# A nanobody against a helical face of 4-aminobutyrate aminotransferase

The target is 4-aminobutyrate aminotransferase from Burkholderiales, possibly a single domain of the enzyme, and the binder is a 114-residue nanobody. No experiment stands behind the structures or binding outcomes described here; all are computed predictions.

Target sequence: MAVLTVLDIIKDEGLLARATAIGERMRERLRGLAKQHHVIADVRGLGAMTGLELSTEGDLHRPATDLAAALKTEAAKRGLIILTCGNYNNIIRMMPPLTIEDAVLDEGLEIIEQSLVAAMQAQH

Starting nanobody: QVQLVESGGGLVQAGGSLRLSCAASGSISRYRLTGWYRQAPGKQRELVAAIFRDGYIVYADSVKGRFTLSRDNAKNTVYLQMNSLKPEDTAVYYCNVFDDDGYWGQGTQVTVSS

Predicted structure:
């Protein structure tokens, strides 16, 4: 399989362009959080898909698997379902729908910060 | 439904500046996303800069600090000020607006020579 129709290519390019803009907004906001919370060791992604890697004191050799699990639980309490991934399940994966409203995207990111703070407190 | 006409492209030496304009046939401030994208030969179209309905602006990492997006609602026009241009900025630049569907302009060529 190597050939797409011209219409499929144009449609795909438009969707990728929008996905990238949404993802860049998310990653900019999350990088701002990383400056305040050293447990966020990395923020990365492609298109709208964004990963938030958690580690102890920002040390990539010390993945914060328990913190990621706690963050997932706290987010669920606040109505946000997120996934964990990576070899140590210490990466939070987020992929919003491309039609997400600006305010809903911002609310989701606020829930992520609130949940991180709560998870950190539960870890002592 | 909406027509977009880009202008301001051309040939410029590295280190130079260009200002791109995108004139829309209708209101642009209502779209969820309005902005500029570019496509170099053999590459996929990529984000350059975009503004969300609520006014939040994003830029590609490769252009931050050099390019500035602005919007003039009275003229239904979006501008891209491109400073400190590099040969890597050579591409066709496309204006786009998006709500439930996306609309593209025909594109304007920017060529940056060394």
């Amino acid at each position: 399989m190597a050939v797409l129709t011209v219409l499929d290519i144009i449609k795909d390019e438009g969707l990728l362009a929008r996905a990238t803009a949404i993802g860049e907004r998310m990653r900019e906001r999350l990088r701002g959080l990383a400056k305040q919370h050293h447990v966020i060791a990395d923020v990365r992604g492609l298109g709208a898909m964004t990963g938030l890697e958690l580690s102890t004191e920002g040390d990539l050799h010390r993945p914060a698997t328990d913190l990621a699990a706690a963050l997932k639980t706290e987010a669920a309490k606040r109505g946000l379902i997120i996934l964990t991934c990576g070899n140590y399940n210490n990466i939070i994966r987020m992929m919003p729908p491309l039609t997400i409203e600006d305010a809903v995207l911002d609310e989701g990111l606020e829930i992520i910060e609130q949940s991180l703070v709560a998870a950190m407190q539960a870890q002592h | 439904q909406v027509q977009l006409v880009e202008s301001g492209g051309g040939l410029v030496q590295a280190g130079g500046s260009l200002r791109l304009s995108c004139a829309a046939s209708g209101s642009i401030s209502r779209y969820r996303l309005t902005g500029w994208y570019r496509q170099a030969p053999g590459k996929q179209r990529e984000l350059v800069a975009a503004i969300f309905r609520d006014g939040y602006i994003v830029y590609a990492d490769s252009v931050k600090g050099r390019f500035t997006l602005s919007r003039d609602n009275a003229k239904n026009t979006v501008y891209l000020q491109m400073n400190s241009l590099k040969p890597e900025d050579t591409a066709v630049y496309y204006c786009n607006v998006f709500d439930d569907d996306g609309y593209w302009g025909q594109g304007t060529q920017v060529t940056v020579s060394s």

Residues are numbered sequentially along each chain, not by an antibody scheme.

The starting design lies across a mostly helical surface. Its CDR1 residues R32 and L33 and CDR3 residue F98 gather around target R18. In CDR2, F52, D54, Y56 and V58 surround target R25, while R53 and D54 make backbone hydrogen bonds to target D102. The framework also takes part: Y37, L47 and W104 rest against the target helix between G14 and A21, and R45 and K64 pair with target glutamates.

Each round mutates the template, meaning the best design so far, and is compared with it. Mutations always refer to the binder.

## Round 1. F52->N/F98->I

Binder F52 lies against target A21, I22, R25 and D102, and binder F98 against target R18. This round replaces both rings, with a small amide and a branched aliphatic group respectively.

The predicted effect of F52->N/F98->I on binding is strongly unfavorable, and the template stands. The variant has no reliable placement on the target. Lost aromatic packing is a plausible cause, but the two mutations cannot be judged separately.

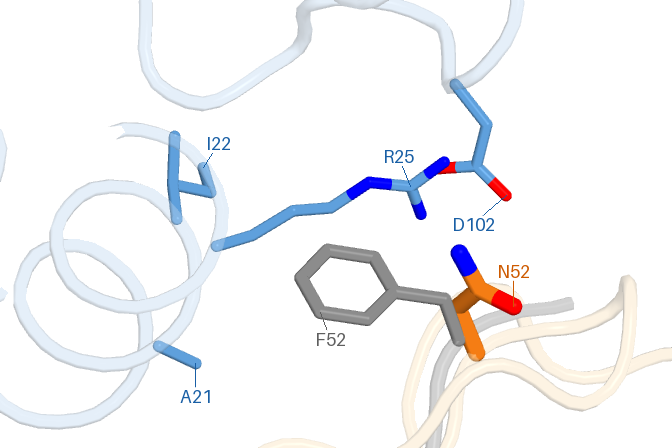
F52->N, overlaid on the template's pose near target A21, I22, R25 and D102, with the old side chain gray, the new one orange and target residues blue. Here and below, any dashes link polar atoms that lie close in one sampled model; only those that persist from model to model count as bonds in the text.

## Round 2. Y56->R

Binder Y56 rests on target R25 and hydrogen-bonds to target E28. Arginine exchanges its phenol for a flexible, positively charged chain.

In this binder, Y56->R reduces predicted binding, so it is dropped. R56 still lies along target R25, but brings a like charge close to it and loses the bond to E28. Tyrosine probably suits the site because it can cover an arginine and reach a carboxylate while remaining neutral.

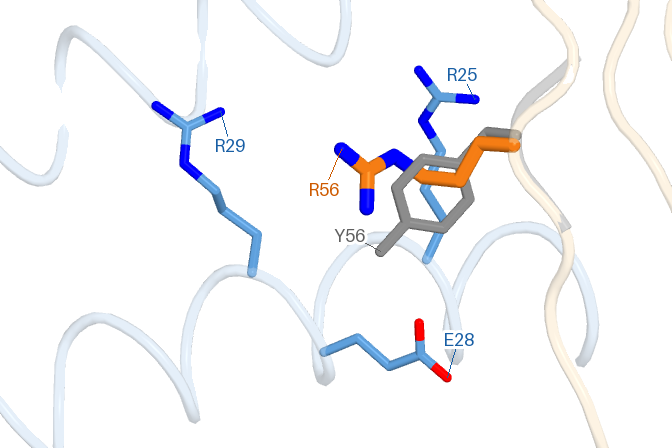
Y56->R beside target R25, E28 and R29.

## Round 3. L33->Y/D54->H

Binder L33, here enlarged to tyrosine, contacts target R18 and A21. Binder D54, changed to histidine, forms a salt bridge with target R25 and a backbone hydrogen bond to D102, though it sits near the like charges of target D102 and D106.

With L33->Y/D54->H, the binder is expected to bind far less tightly, and neither mutation is kept. No dependable complex emerges. Crowding at 33, removal of the salt bridge at 54, or both could be responsible.

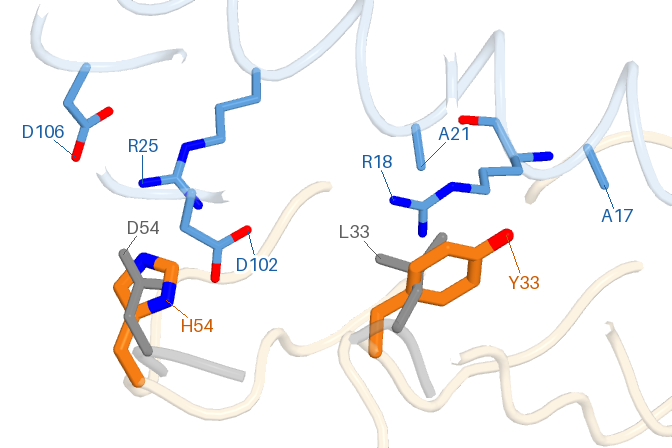
L33->Y/D54->H, overlaid on the template's pose among target A17, R18, A21, R25, D102 and D106.

## Round 4. L33->Q

Glutamine places a polar amide where binder L33 offers hydrocarbon to target R18 and A21.

Variant L33->Q behaves in the model as a severely compromised binder and is set aside. Its position on the target is uncertain, so no new contacts can be described. With these neighbors, including binder R32, the amide apparently cannot make up for the leucine's packing.

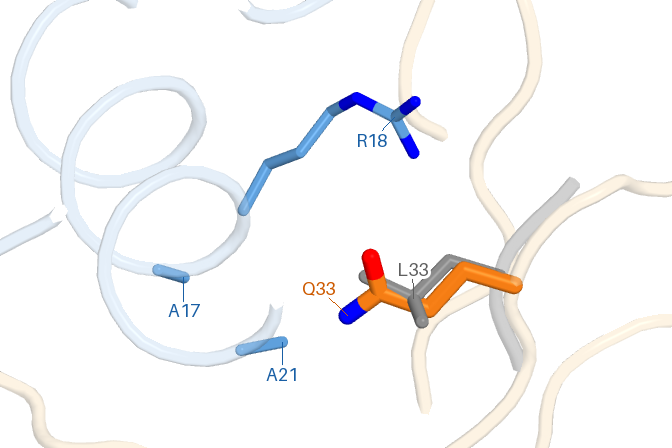
L33->Q, overlaid on the template's pose near target A17, R18 and A21.

## Round 5. F52->L/F98->Q

Binder F52, which spans target A21, I22, R25 and D102, becomes leucine. Binder F98, a partner of target R18, becomes glutamine.

The computed effect of F52->L/F98->Q on binding is highly unfavorable, leaving the template unchanged. The model finds no convincing docking arrangement. As in round 1, both rings go at once, so the cost cannot be assigned to either.

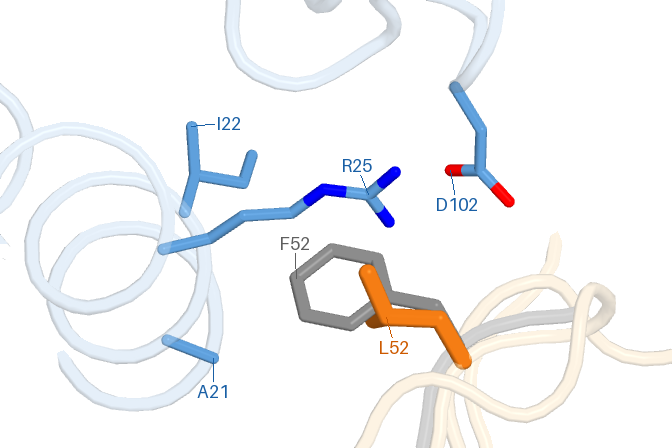
F52->L, overlaid on the template's pose near target A21, I22, R25 and D102.

## Round 6. L33->V

Valine shortens binder L33, which reaches target R18 and A21, while keeping it nonpolar.

In this binder, L33->V does not appreciably alter predicted binding, and the template retains leucine. V33 only grazes target A21, and binder V58 loses its own contact with that alanine. The leucine's full reach therefore seems dispensable when a smaller hydrophobic group takes its place.

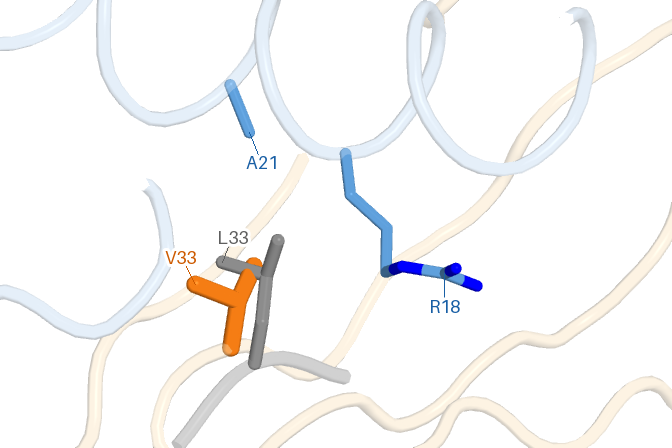
L33->V beside target R18 and A21.

## Round 7. D54->E/F98->Y

Binder D54, paired with target R25 and lying against D102, gains a methylene. Binder F98, against target R18, gains a hydroxyl.

With D54->E/F98->Y, the binder is expected to bind much less tightly, and both mutations are discarded. No trustworthy pose is obtained. Although charge and aromaticity are preserved, at least one site may have little room for added atoms.

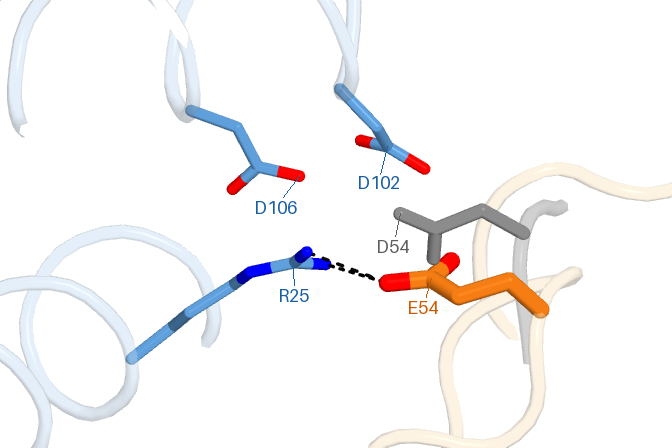
D54->E near target R25, D102 and D106.

## Round 8. F52->L

Leucine now replaces binder F52 alone, changing the group that meets target A21, I22, R25 and D102.

Variant F52->L is modelled as a greatly weakened binder and is not retained. It fails to settle into a credible complex, so this mutation alone would suffice to explain round 5. Hydrophobicity is evidently not enough here; the broad, flat ring probably fills the space between these target residues better.

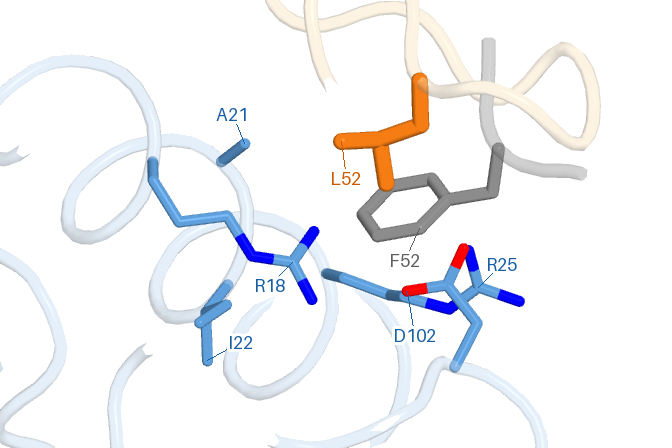
F52->L among target R18, A21, I22, R25 and D102.

## Round 9. D54->R/Y56->D

This pair makes binder position 54 positive and position 56 negative. In the template, D54 forms the salt bridge with target R25, and Y56 covers that arginine while bonding to target E28.

The predicted effect of D54->R/Y56->D on binding is strongly unfavorable, so the template stays. The pose is unresolved. In the original arrangement, R54 would face target R25 and D56 would approach target E28, and either repulsion might contribute.

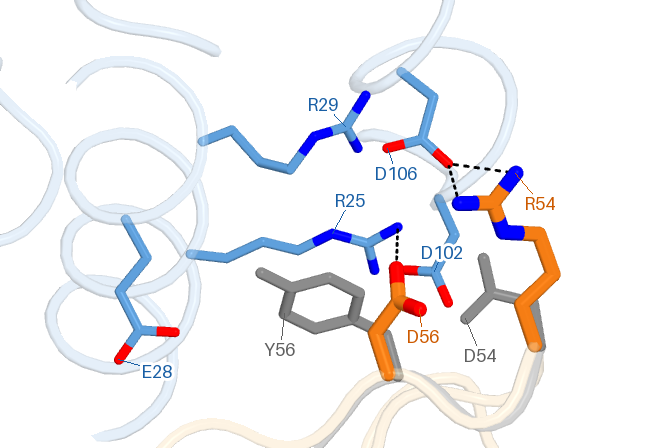
D54->R/Y56->D near target R25, E28, R29, D102 and D106.

## Round 10. Y56->E/V58->I

Glutamate replaces binder Y56, the partner of target R25 and E28. Isoleucine enlarges binder V58, which touches target A21, E24 and R25.

In this binder, Y56->E/V58->I sharply reduces predicted binding, and the pair is rejected. The model cannot place the variant with confidence. Losing the tyrosine and putting an acid near target E28 would fit the earlier results at 56, but the isoleucine's share is unknown.

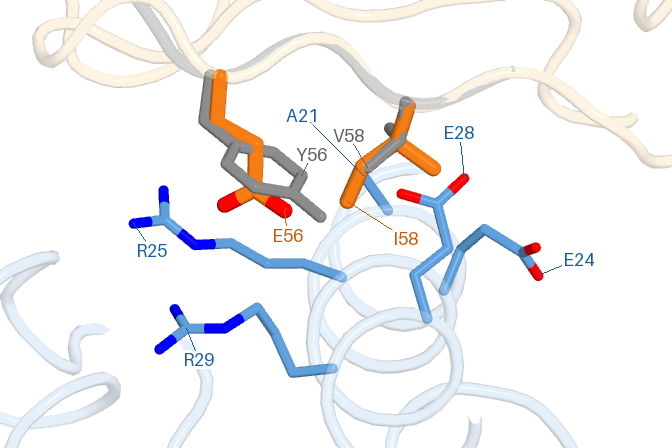
Y56->E/V58->I, overlaid on the template's pose near target A21, E24, R25, E28 and R29.

## Round 11. R32->S/F98->T

Binder R32 forms a salt bridge with target E101 and a hydrogen bond to the backbone of target T99, while pressing against the like-charged target R18. Binder F98 also contacts R18. Both become small, hydroxyl-bearing residues.

With R32->S/F98->T, the binder is expected to bind more tightly, and this variant becomes the template. S32 hydrogen-bonds to target R18 and gives up the links to T99 and E101, while T98 maintains contact with R18. Relief of repulsion between the arginines is a plausible explanation, though this round does not separate the mutations.

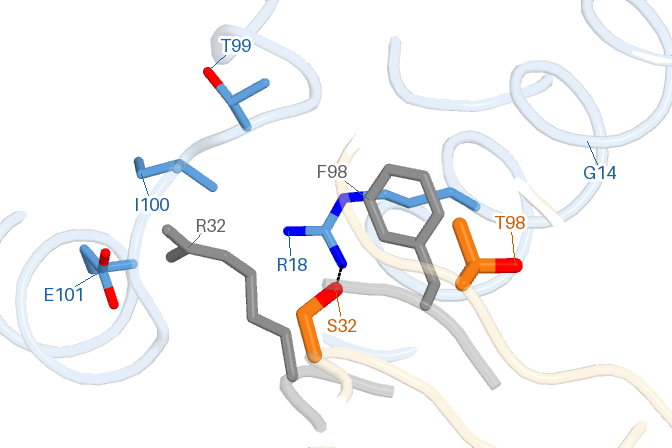
R32->S/F98->T near target G14, R18, T99, I100 and E101.

## Round 12. D54->F

Phenylalanine replaces binder D54, removing both its charge pairing with target R25 and its like-charge proximity to target D102 and D106.

Variant D54->F behaves computationally as a badly compromised binder and is dropped. No well-defined complex results. A bulky nonpolar ring probably fits poorly in this charged patch, where the aspartate's salt bridge seems worth the nearby repulsion.

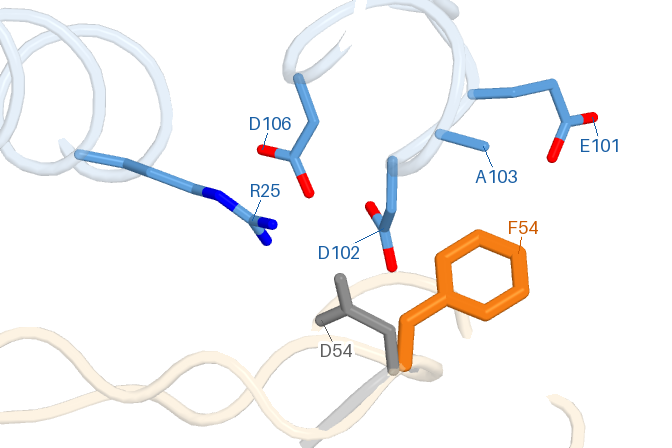
D54->F, overlaid on the template's pose near target R25, E101, D102, A103 and D106.

## Round 13. L33->S

Serine makes binder position 33 small and polar, where leucine contacts target R18 and A21.

The computed effect of L33->S on binding is very unfavorable, and leucine stays. S33 merely brushes target R18, and binder V58 loses contact with target A21. Binder S32 now packs against R18 and binder D101 gains a salt bridge to target K11, but these evidently do not compensate. Serine may offer too little surface, having neither leucine's length nor valine's nonpolar bulk.

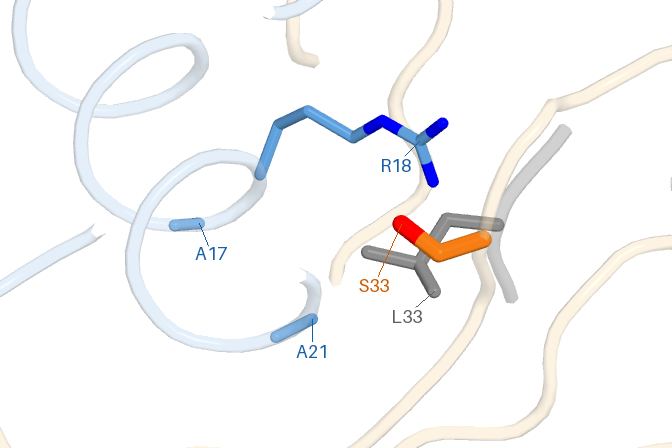
L33->S beside target A17, R18 and A21.

## Round 14. F52->Q/D101->E

Glutamine replaces binder F52 against target A21, I22, R25 and D102. Binder D101, in CDR3 and only just in contact with target K11, lengthens to glutamate.

In this binder, F52->Q/D101->E greatly reduces predicted binding, and the template is unchanged. The variant lacks a reliable binding mode. Given round 8, loss of the ring at 52 is the likelier cause, although the effect of the mutation at 101 remains unknown.

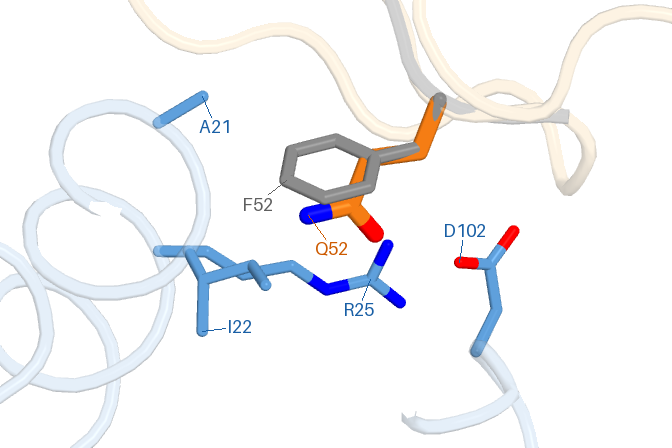
F52->Q, overlaid on the template's pose near target A21, I22, R25 and D102.

## Round 15. R53->G

In the current template, binder R53 engages target D102 through a backbone hydrogen bond. Glycine removes its side chain.

With R53->G, the binder is expected to bind less tightly, so arginine is retained. The backbone bond survives, and the contacts do not explain the loss. Glycine may loosen CDR2, or the arginine's charge may help at a distance beside this acidic patch.

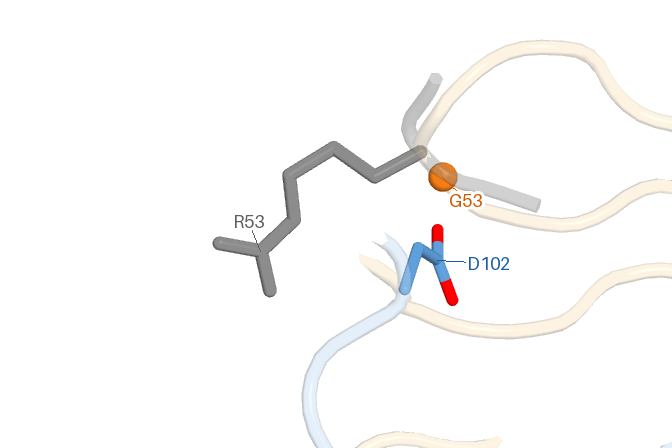
R53->G beside target D102.

## Round 16. T98->F

Binder T98 rests against target R18. This mutation restores the original phenylalanine while keeping S32.

Variant T98->F is modelled as an improved binder and becomes the template. F98 contacts target G14 and L15 as well as R18, suggesting that the ring covers more of the helix than threonine can. The design now differs from the start only by R32->S, which points to that mutation as the source of the gain in round 11.

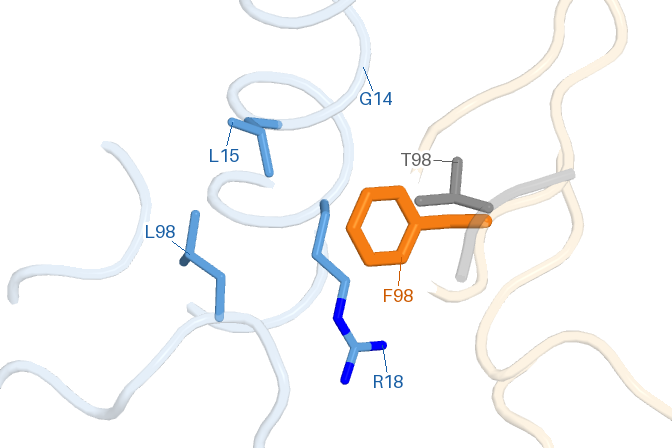
T98->F among target G14, L15, R18 and L98.

## Round 17. L33->R/D54->N

Arginine replaces binder L33 beside target R18 and A21. Asparagine preserves the shape of binder D54 but removes the charge that pairs with target R25.

The predicted effect of L33->R/D54->N on binding is strongly unfavorable, and neither mutation is carried forward. The nanobody adopts a different pose: R33 hydrogen-bonds to target Q36 and forms a salt bridge with E113, while N54 hydrogen-bonds to target Q114. Repulsion from R18, loss of the R25 salt bridge, or both may disfavor the original site.

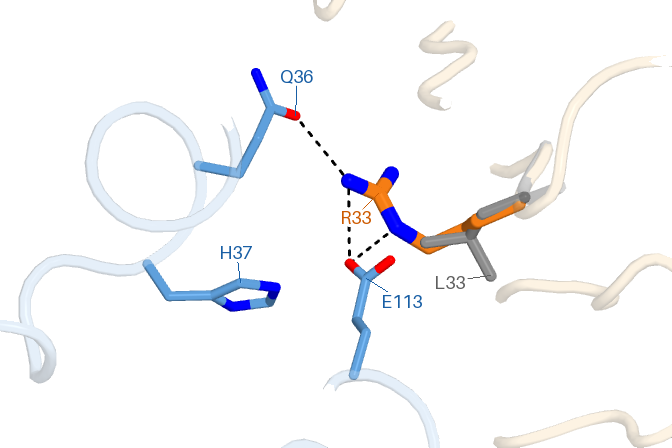
L33->R near target Q36, H37 and E113, with the old binder overlaid on the new pose.

## Round 18. L33->Q

Glutamine again replaces binder L33, the contact to target R18 and A21, this time in a template carrying S32.

In this binder, L33->Q boosts predicted binding, and the variant becomes the template. Q33 both lies against target R18 and hydrogen-bonds to it, while the contact with A21 is gone. The same mutation fared very poorly in round 4, and the only difference is residue 32. Removing that arginine probably gives the amide room, or a suitable environment, to engage R18.

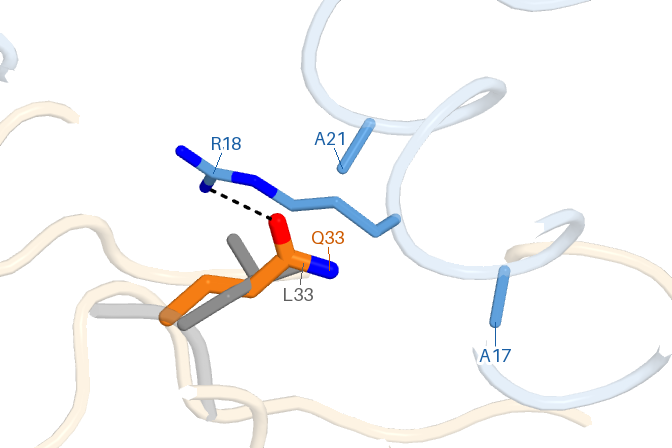
L33->Q beside target A17, R18 and A21.

## The final design

The best design carries R32->S/L33->Q. It is predicted to bind far better than the start, with a confidently modelled interface.

Final nanobody: QVQLVESGGGLVQAGGSLRLSCAASGSISRYSQTGWYRQAPGKQRELVAAIFRDGYIVYADSVKGRFTLSRDNAKNTVYLQMNSLKPEDTAVYYCNVFDDDGYWGQGTQVTVSS

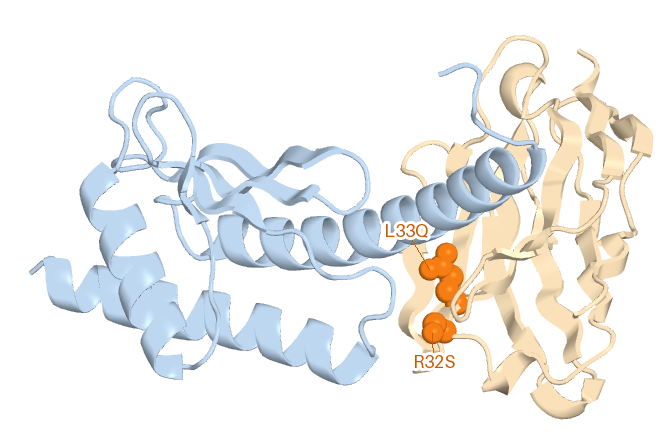
The whole final complex, with the target pale blue, the binder pale orange and the side chains that differ from the start as orange spheres.

## What this target wants from a binder

The predictions favor an interface built around two target arginines. At target R25, they favor keeping the binder's CDR2 intact: phenylalanine at 52 for broad packing, a short acid at 54 for the salt bridge, and tyrosine at 56 to cover R25 and R29 while bonding to E28. Arginine is preferred to glycine at binder position 53, beside target D102.

At target R18, they favor neutral partners: serine at binder position 32, a glutamine at 33 long enough to pack and hydrogen-bond, and phenylalanine at 98 reaching target L15. Binder Y37, L47, V58 and W104 cover the rest of the helix face, and K64 pairs with target E28, though none of these was varied alone.

The predictions argue against placing positive side chains beside either target arginine, giving up the ring at 52 or the aspartate at 54, and shrinking position 33 to serine. They favor glutamine at 33 only once the neighboring binder arginine has been replaced, so positions 32 and 33 are best chosen together.